The target was a bacterial VRR-NUC domain-containing protein, with this sequence: MSLEKALEKRLTNEVKKMKGLALKFWCVSFTGFPDRVVLIPLGKIFFIEFKDTGKKLSKRQELVHKLLIKLGFQVWVIDTQELLTGFLNAAKG

The binder was a 125-residue nanobody, which started as: QVQLQESGGGLVQPGGSLRLSCAASGFTVRTYTMGWFRQAPGKEREFVAASFALAGITNYADSVKGRFTISTDNAKNTVYLQMNSLNSGDTAVYYCAASRAFRRDLSEDFLYAYWGQGTQVTVSS

The predicted pose of the binder on its target:
Amino acid sequence: MSLEKALEKRLTNEVKKMKGLALKFWCVSFTGFPDRVVLIPLGKIFFIEFKDTGKKLSKRQELVHKLLIKLGFQVWVIDTQELLTGFLNAAKG
Amino acid sequence: QVQLQESGGGLVQPGGSLRLSCAASGFTVRTYTMGWFRQAPGKEREFVAASFALAGITNYADSVKGRFTISTDNAKNTVYLQMNSLNSGDTAVYYCAASRAFRRDLSEDFLYAYWGQGTQVTVSS
Repeated sequence: MSLEKALEKRLTNEVKKMKGLALKFWCVSFTGFPDRVVLIPLGKIFFIEFKDTGKKLSKRQELVHKLLIKLGFQVWVIDTQELLTGFLNAAKG
Repeated sequence: QVQLQESGGGLVQPGGSLRLSCAASGFTVRTYTMGWFRQAPGKEREFVAASFALAGITNYADSVKGRFTISTDNAKNTVYLQMNSLNSGDTAVYYCAASRAFRRDLSEDFLYAYWGQGTQVTVSS
């Protein structure tokens, strides 16, 4: 199982325990958007980009991440189980 | 409104120590990525240290690793930079910064949306 696939499975399971949704996401007219959106009760939204170890964001992805950060959204790049644990802790509260 | 205020800068001899503080208001430091940058006269701003405590992530520039420590006091909503074994190359204005980006490498300044006004650190004999 690839690292990205394992991280995605764990994310989905843990977010479900929080009564949330972890959705694979893409925009028809806007390339480079983060590939996961996590929705948690009380209106919490998190953007997640999964990467295999050693893979970099494309230039387009970096620009989109910068835009989302400027708009005030949380944008996570998760490439380890440790960082996913950090996200799950942050999402709980 | 978000505000960051650095303090603790000053004049120090080579080999000495200083602790910089960054008091935050308008958000909780525990839930943000917090960083320190510095800028010497005539040079570009450079990364010093960053942390996101909930993920256990810390980054240090190679030039300060082992000498500087970033930490937080959540009760005071304050981030610190402990600077030990200071040398003339550490002379700069030090800036505190905050970000909603959460990733392993926190060293890029474009990640940080909020910036303090800076505090001067001068290392001279």

The site covered a target helix carrying E62, H65, K66, I69 and K70, the loop from G72 to Q74, the strand from V75 to V77, and, beyond D79, a second helix carrying L83 and A90. The nanobody's CDR3 lay along the strand, making backbone hydrogen bonds to it, while CDR2 reached toward the second helix. Numbering is sequential along each chain rather than by an antibody scheme. All structures and binding effects here came from computation, not from measurement. Each trial edited the best design so far, the incumbent, and was compared with it.

Trial 1 made the edit L54A in CDR2, where the leucine rested against the target's A90. The predicted verdict was neutral, and the starting design stayed. The alanine only grazed the target's N89. Since most of the side chain could go at no evident cost, its contact with A90 was probably worth little.

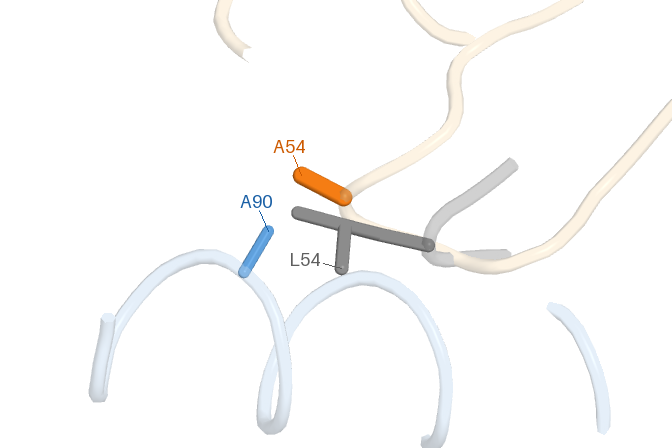
The binder's L54A edit beside the target's A90, with the old side chain in gray, the new one in orange and target residues in blue. These views use one predicted model apiece and draw its polar contacts as dashes; the text goes by what most predictions agree on, which may be fewer bonds.

Trial 2 tried G56L, also in CDR2, at a glycine that had no consistent contact with the target. With G56L, the binder was predicted to grip about as well as before, and the edit was not kept. The leucine found no lasting partner either, and a hydrophobic side chain presumably offers little unless it has a surface to bury.

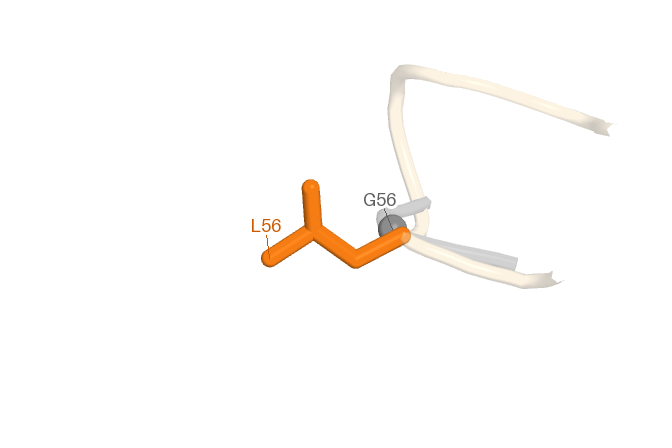
The binder's G56L edit, with no target residue near enough to be drawn.

Trial 3 combined S99Y, A101Y, F102W and L111V in CDR3. A101 sat against the target's I69, which S99 and L111 merely brushed. F102 lay on the target's Q74 and W76 and made backbone hydrogen bonds to V75 and V77. Predicted binding fell sharply, and the set was dropped. The variant could not be placed reliably on the target. Three larger aromatics in one short stretch may have crowded the pairing with the strand, but no single edit could be blamed.

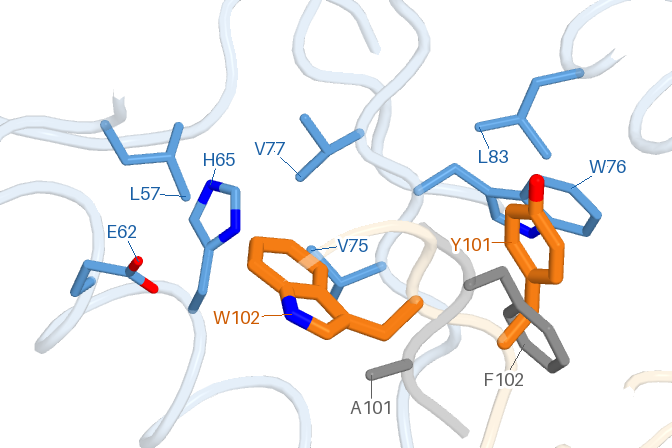
The binder's F102W and A101Y edits, laid onto the earlier design's pose, near the target's H65, V75, W76 and V77.

Trial 4 was R103P. This CDR3 arginine formed a salt bridge with the target's E62, hydrogen-bonded to H65 and leaned on V77. The model returned heavily impaired binding, so the arginine stayed. No dependable pose emerged. Proline removes the charge and also constrains the backbone, here directly beside the strand-pairing F102, and either effect could have been responsible.

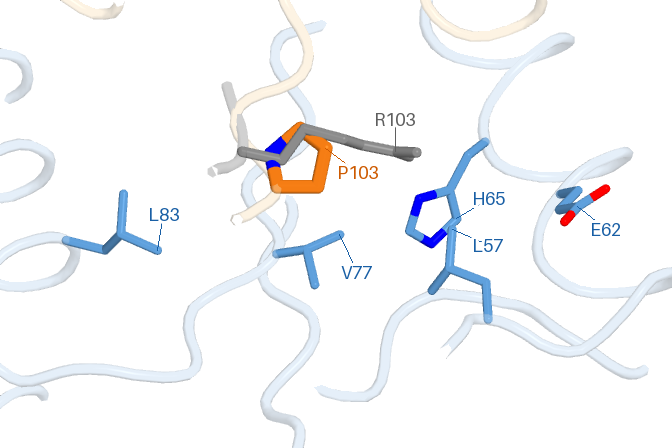
The binder's R103P edit among the target's L57, E62, H65, V77 and L83.

Trial 5 was R100L, at a CDR3 arginine whose only steady contact was a backbone hydrogen bond to the target's V75. The predicted verdict was a large gain, and this variant became the incumbent. The leucine kept that bond and settled against the target's G72, F73 and Q74, while in CDR2 F52 picked up the target's A90 and A55 picked up W76. The likely explanation was that a compact nonpolar side chain could bury itself against this loop, whereas the long, charged arginine had found no partner there.

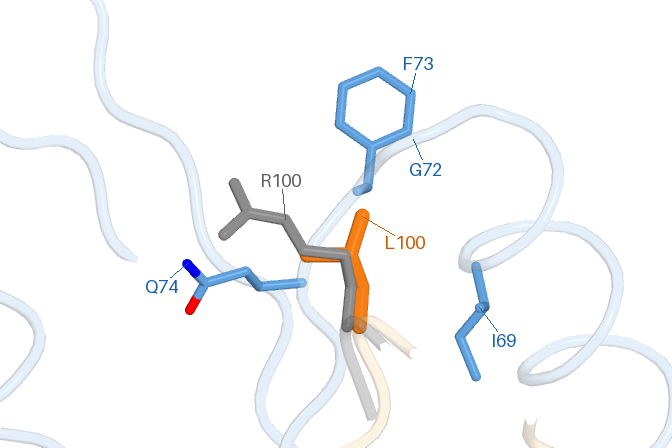
The binder's R100L edit beside the target's I69, G72, F73 and Q74.

Trial 6 made the edit R103G, removing the side chain that engaged the target's E62, H65 and V77. With glycine there, the binder was expected to hold the target far less well, and the edit was discarded. The glycine only skimmed the target's W76, V77 and L83. The binder's R104 came to rest on V77, and its A55 lost W76. Glycine does not impose proline's rigidity, so the simplest reading of both results was that the arginine side chain itself mattered.

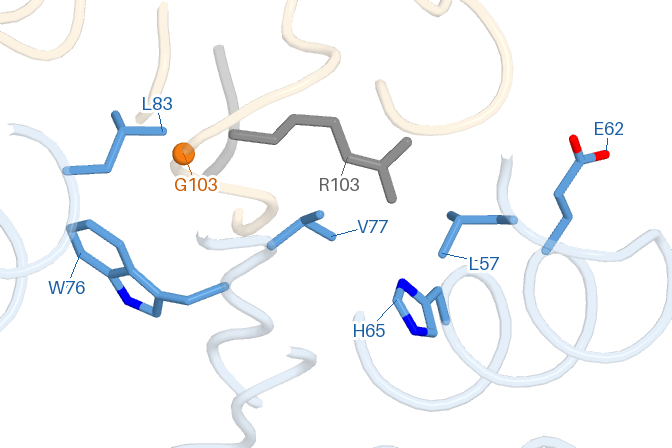
The binder's R103G edit, with the target's E62, H65, W76 and V77 among the residues drawn.

Trial 7 brought together L54I, I57V, S99H and F102W. In CDR2, L54 touched the target's A90 and I57 touched L83; in CDR3, S99 was at the fringe of the target's I69 and F102 lay along the strand at Q74 and W76. Binding after these edits was much reduced in the prediction, and none was kept. The model could not settle on a placement. Like trial 3, this set contained F102W and a larger residue at 99, which cast suspicion on both without separating them.

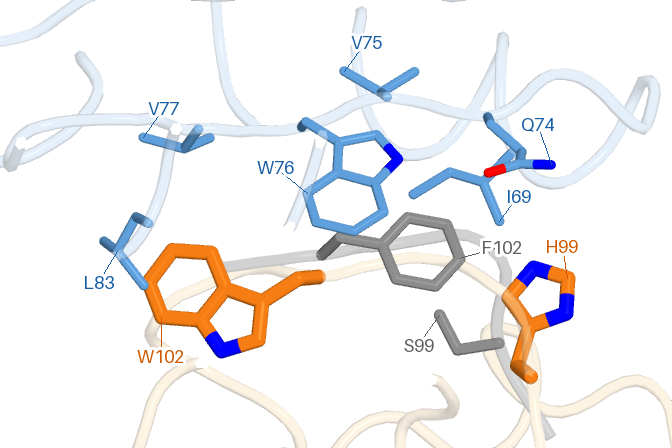
The binder's F102W and S99H edits near the target's I69 and its Q74 to V77 stretch.

Trial 8 combined L54A, A101L, R104K and A113L. L54 contacted the target's A90, A101 contacted I69, R104 formed a salt bridge with D79, and A113, late in CDR3, scarcely reached I69. The model indicated improved binding, and all four edits passed into the new incumbent. A54 still met A90 and K104 kept the salt bridge. L101 now covered the target's I69 and V75, L113 lay against I69 and K70, and L100 also reached I69, although the binder's A55 and I57 lost their contacts with W76 and L83. A cluster of leucines around I69 was a plausible source of the gain, especially as L54A alone had been neutral, but the trial could not apportion credit.

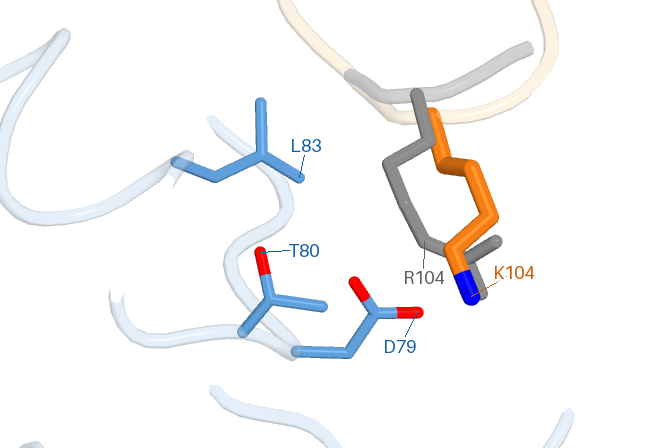
The binder's R104K edit beside the target's D79, T80 and L83.

Trial 9 was R103T. In this incumbent the arginine bridged to the target's E62 and rested on V77. The predicted verdict was a large loss, and arginine was retained. Threonine preserved contact with V77 but, being short and uncharged, could not replace the salt bridge. Touching V77 was apparently not enough.

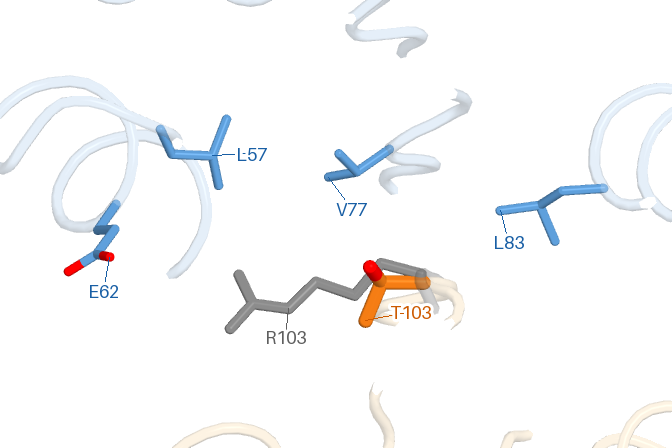
The binder's R103T edit with the target's L57, E62, V77 and L83.

Trial 10 tested T31N, A55L, S99I and R103K together. T31, in CDR1, had a hydrogen bond involving the backbone with the target's Q74. A55 sat against the target's G86, S99 was marginally in touch with I69, and R103 held E62 and V77. With these edits, the modelled grip was far weaker, and the incumbent stood. There was no trustworthy pose to inspect. Lysine kept the positive charge at 103, but with three other edits present, including another enlargement at 99, whether it could stand in for arginine remained open.

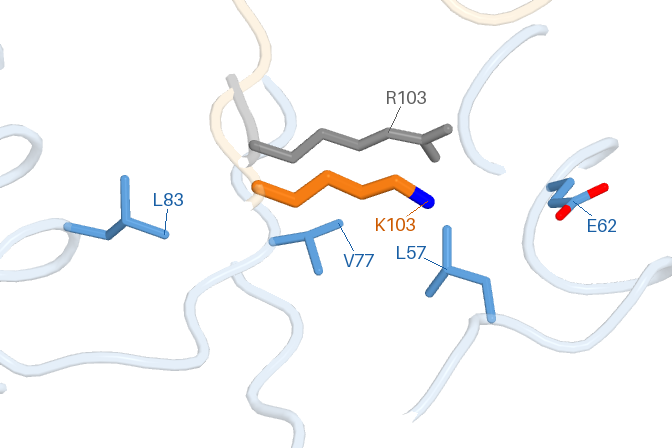
The binder's R103K edit with the target's L57, E62, V77 and L83.

Trial 11 made the edit R30N in CDR1, where the arginine just reached the target's C-terminal G93. Predicted binding was essentially unchanged, so the edit was not carried forward. The asparagine had no steady contact, while the binder's I57 regained the target's L83. Position 30 seemed too peripheral for this change to matter.

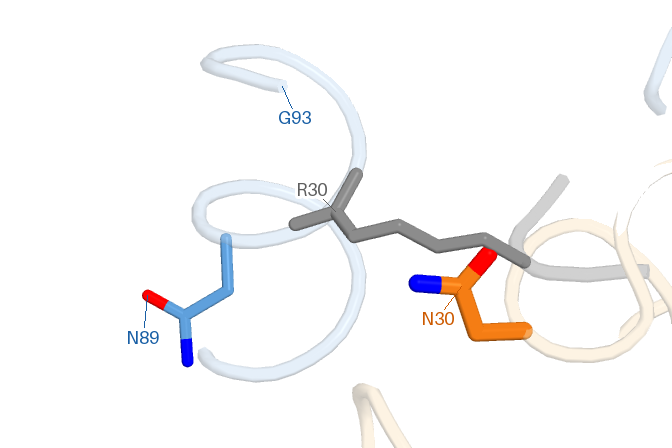
The binder's R30N edit near the target's N89 and G93.

Trial 12 was L111F, at a CDR3 leucine that made only glancing contact with the target's I69. The model reported improved binding, and the variant took over as incumbent. The phenylalanine lay against the target's E62 and K66, and the neighbouring F110 gained contact with L63. Charged residues have aliphatic stems, and the broad ring probably covered those along the helix face. The gain came even though the binder's E108 now sat close to the like-charged E62 of the target.

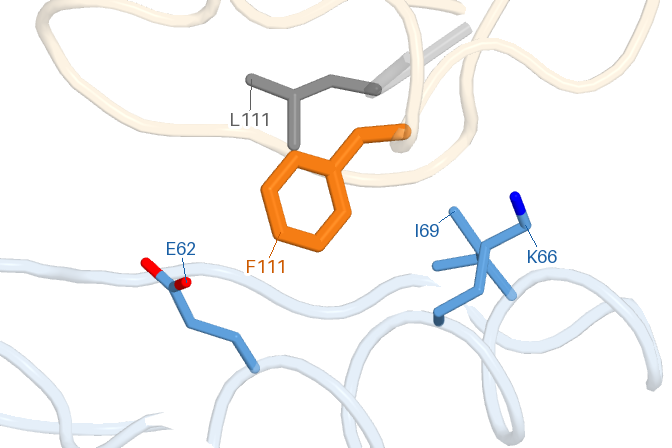
The binder's L111F edit beside the target's E62, K66 and I69.

Trial 13 tried R103F, in place of the arginine paired with the target's E62 and lying on V77. The computed verdict was a large loss, and the edit was rejected. The ring contacted the target's L57 and V77, but the salt bridge was gone, F110 lost the target's L63, and F111 lost K66. Hydrophobic bulk did not substitute for arginine, whose link to E62 may also have helped hold the rest of CDR3 against that helix.

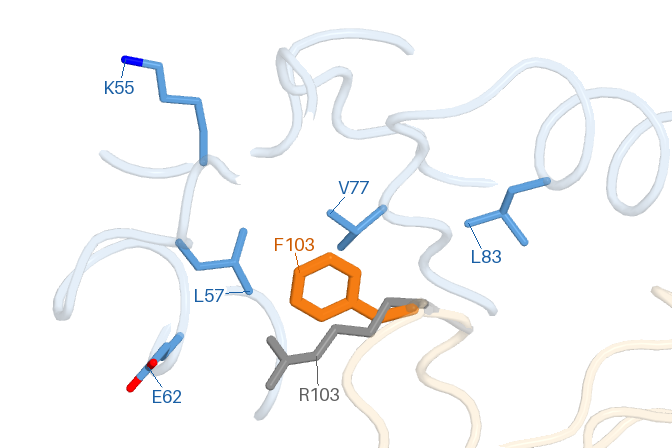
The binder's R103F edit, with the target's L57, E62 and V77 among the residues drawn.

Trial 14 was L101S, at the leucine covering the target's I69 and V75. With serine, the binder was predicted to grip far worse, so leucine stayed. The serine still touched V75 and hydrogen-bonded to its backbone, but the pose shifted. L100 came away from the target's I69, G72 and F73, while the binder's T31, F52 and F102 made new contacts with A90, G86 and L83, respectively. A small polar residue seemed to undo the nonpolar cluster at I69, and the new contacts did not compensate.

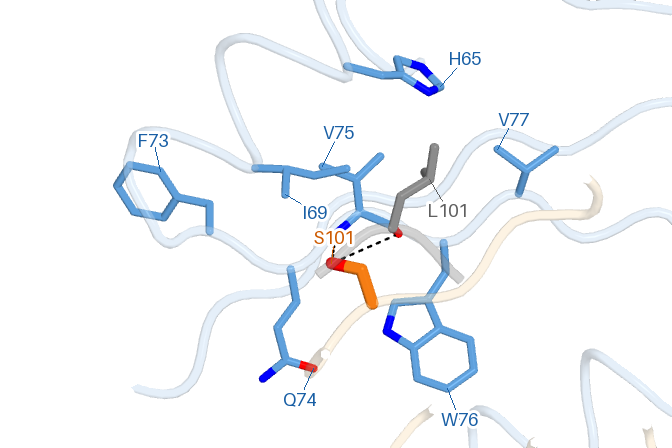
The binder's L101S edit near the target's H65, I69 and F73 to V77.

Trial 15 made the edit S99W, at the serine that lay just within reach of the target's I69. Computed binding dropped steeply, and the edit was set aside. The variant had no reliable placement, so contacts could not explain the result. Tryptophan may have been too large for the space or may have reshaped the base of CDR3. That would fit the earlier sets that enlarged 99, though here the edit stood alone.

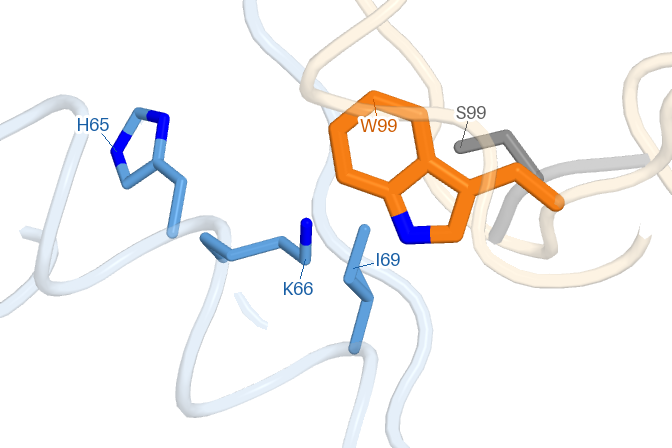
The binder's S99W edit, laid onto the earlier design's pose, near the target's H65, K66 and I69.

Trial 16 combined F52Y, S99E, L100I and F110W. F52 then rested on the target's L83, and S99 grazed I69. L100 fitted against the target's I69 and G72 to Q74, with its backbone bonded to V75, while F110 lay on L63 and K66 and had a backbone hydrogen bond with K66. The model gave severely impaired binding, and the incumbent was unchanged. No convincing pose was found. Three edits were chemically conservative but altered the shape of established contacts, and the fourth enlarged and charged position 99, so the cause was unresolved.

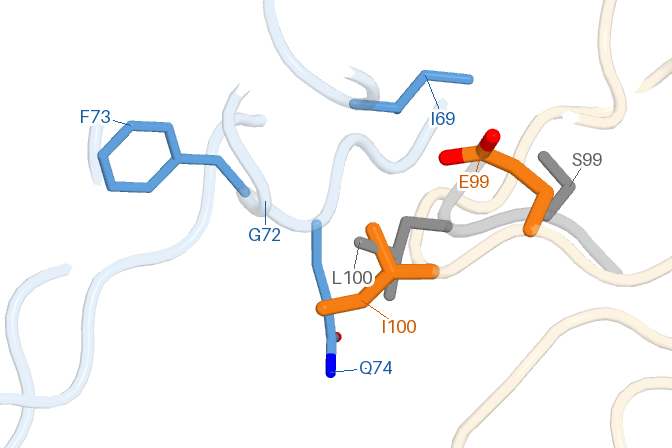
The binder's L100I and S99E edits, laid onto the earlier design's pose, near the target's I69, G72, F73 and Q74.

Trial 17 was T31S in CDR1, where the threonine by then only brushed the target's Q74. The predicted verdict was neutral, and threonine was kept. Serine made the same faint contact, suggesting that the lost methyl group had done little at the interface.

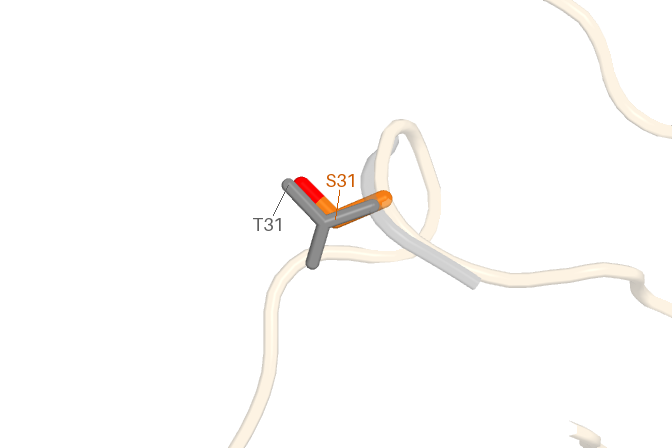
The binder's T31S edit, with no target residue close enough to appear.

Trial 18 made the edit L113D, at the leucine lying on the target's I69 and K70. With aspartate, the binder's expected grip was far poorer, and the edit was not adopted. The aspartate formed a salt bridge with the target's K66 and still touched I69, but no longer covered K70; elsewhere, F52 picked up the target's A90. The nearby lysines made an acid look reasonable, yet an exposed salt bridge probably could not repay the lost leucine surface and the cost of putting a charge against I69.

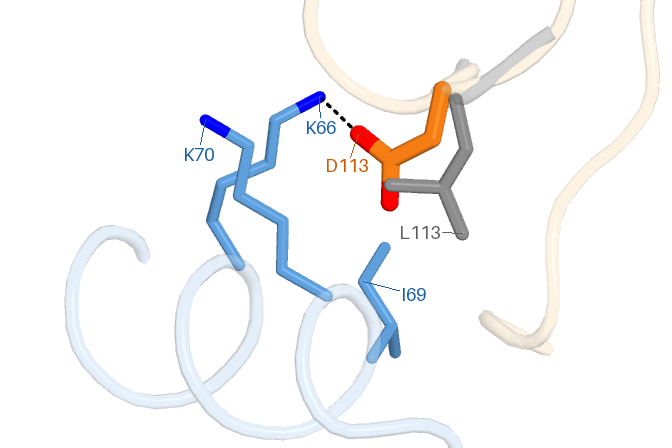
The binder's L113D edit beside the target's K66, I69 and K70.

Trial 19 joined F52W, L100I, R103Y and F111V. F52 contacted the target's L83, L100 the patch from I69 to Q74 and the backbone of V75, R103 E62 and V77, and F111 E62 and K66. Predicted binding was greatly reduced, and the set was discarded. The variant could not be positioned with any confidence. Losing the arginine might have sufficed, given the single edits at 103, but the effects of the four could not be separated.

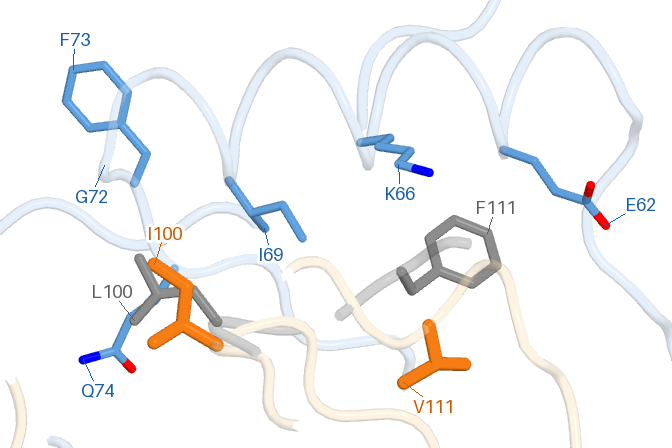
The binder's L100I and F111V edits near the target's E62, K66, I69 and G72 to Q74.

The best design overall was the incumbent from trial 12, carrying L54A, R100L, A101L, R104K, L111F and A113L. It was predicted to bind far better than the start, with a confidently modelled interface. Its sequence was: QVQLQESGGGLVQPGGSLRLSCAASGFTVRTYTMGWFRQAPGKEREFVAASFAAAGITNYADSVKGRFTISTDNAKNTVYLQMNSLNSGDTAVYYCAASLLFRKDLSEDFFYLYWGQGTQVTVSS

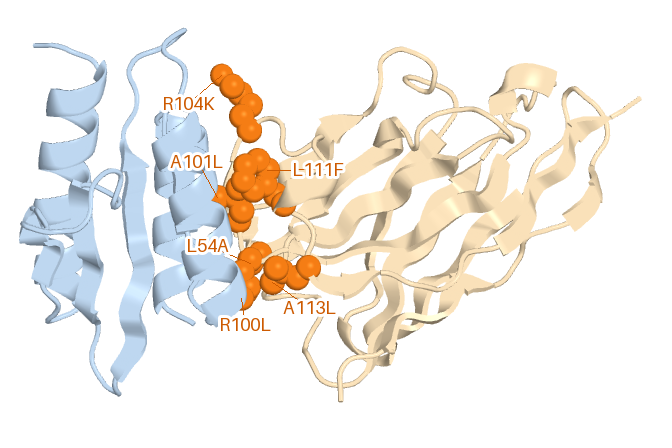
The whole final complex, with the target in pale blue, the binder in pale orange and the side chains that differ from the start as orange spheres.

Taken together, the predictions favored a CDR3 that paired with the target's V75 and V77 through the backbone of positions 100 and 102, with nonpolar side chains around that pairing. They favored leucine at 100 against the target's G72 to Q74 loop, leucines at 101 and 113 around I69, and phenylalanine at 111 across E62 and K66. The binder's F102 on Q74 and W76, F110 on L63 and K66, and F52 and I57 on L83 completed the surface, although none was tested alone. Charge was favored where it met a target acid: arginine at 103 for E62, and either arginine or lysine at 104 kept the bridge to D79.

The predictions argued against uncharged replacements at 103, serine at 101 and aspartate at 113, even when the new residue gained a hydrogen bond or salt bridge. They also favored leaving serine at 99, since every variant that enlarged it fared badly, though only tryptophan was tested by itself. The single edits at the binder's peripheral positions 30, 31, 54 and 56 made little predicted difference.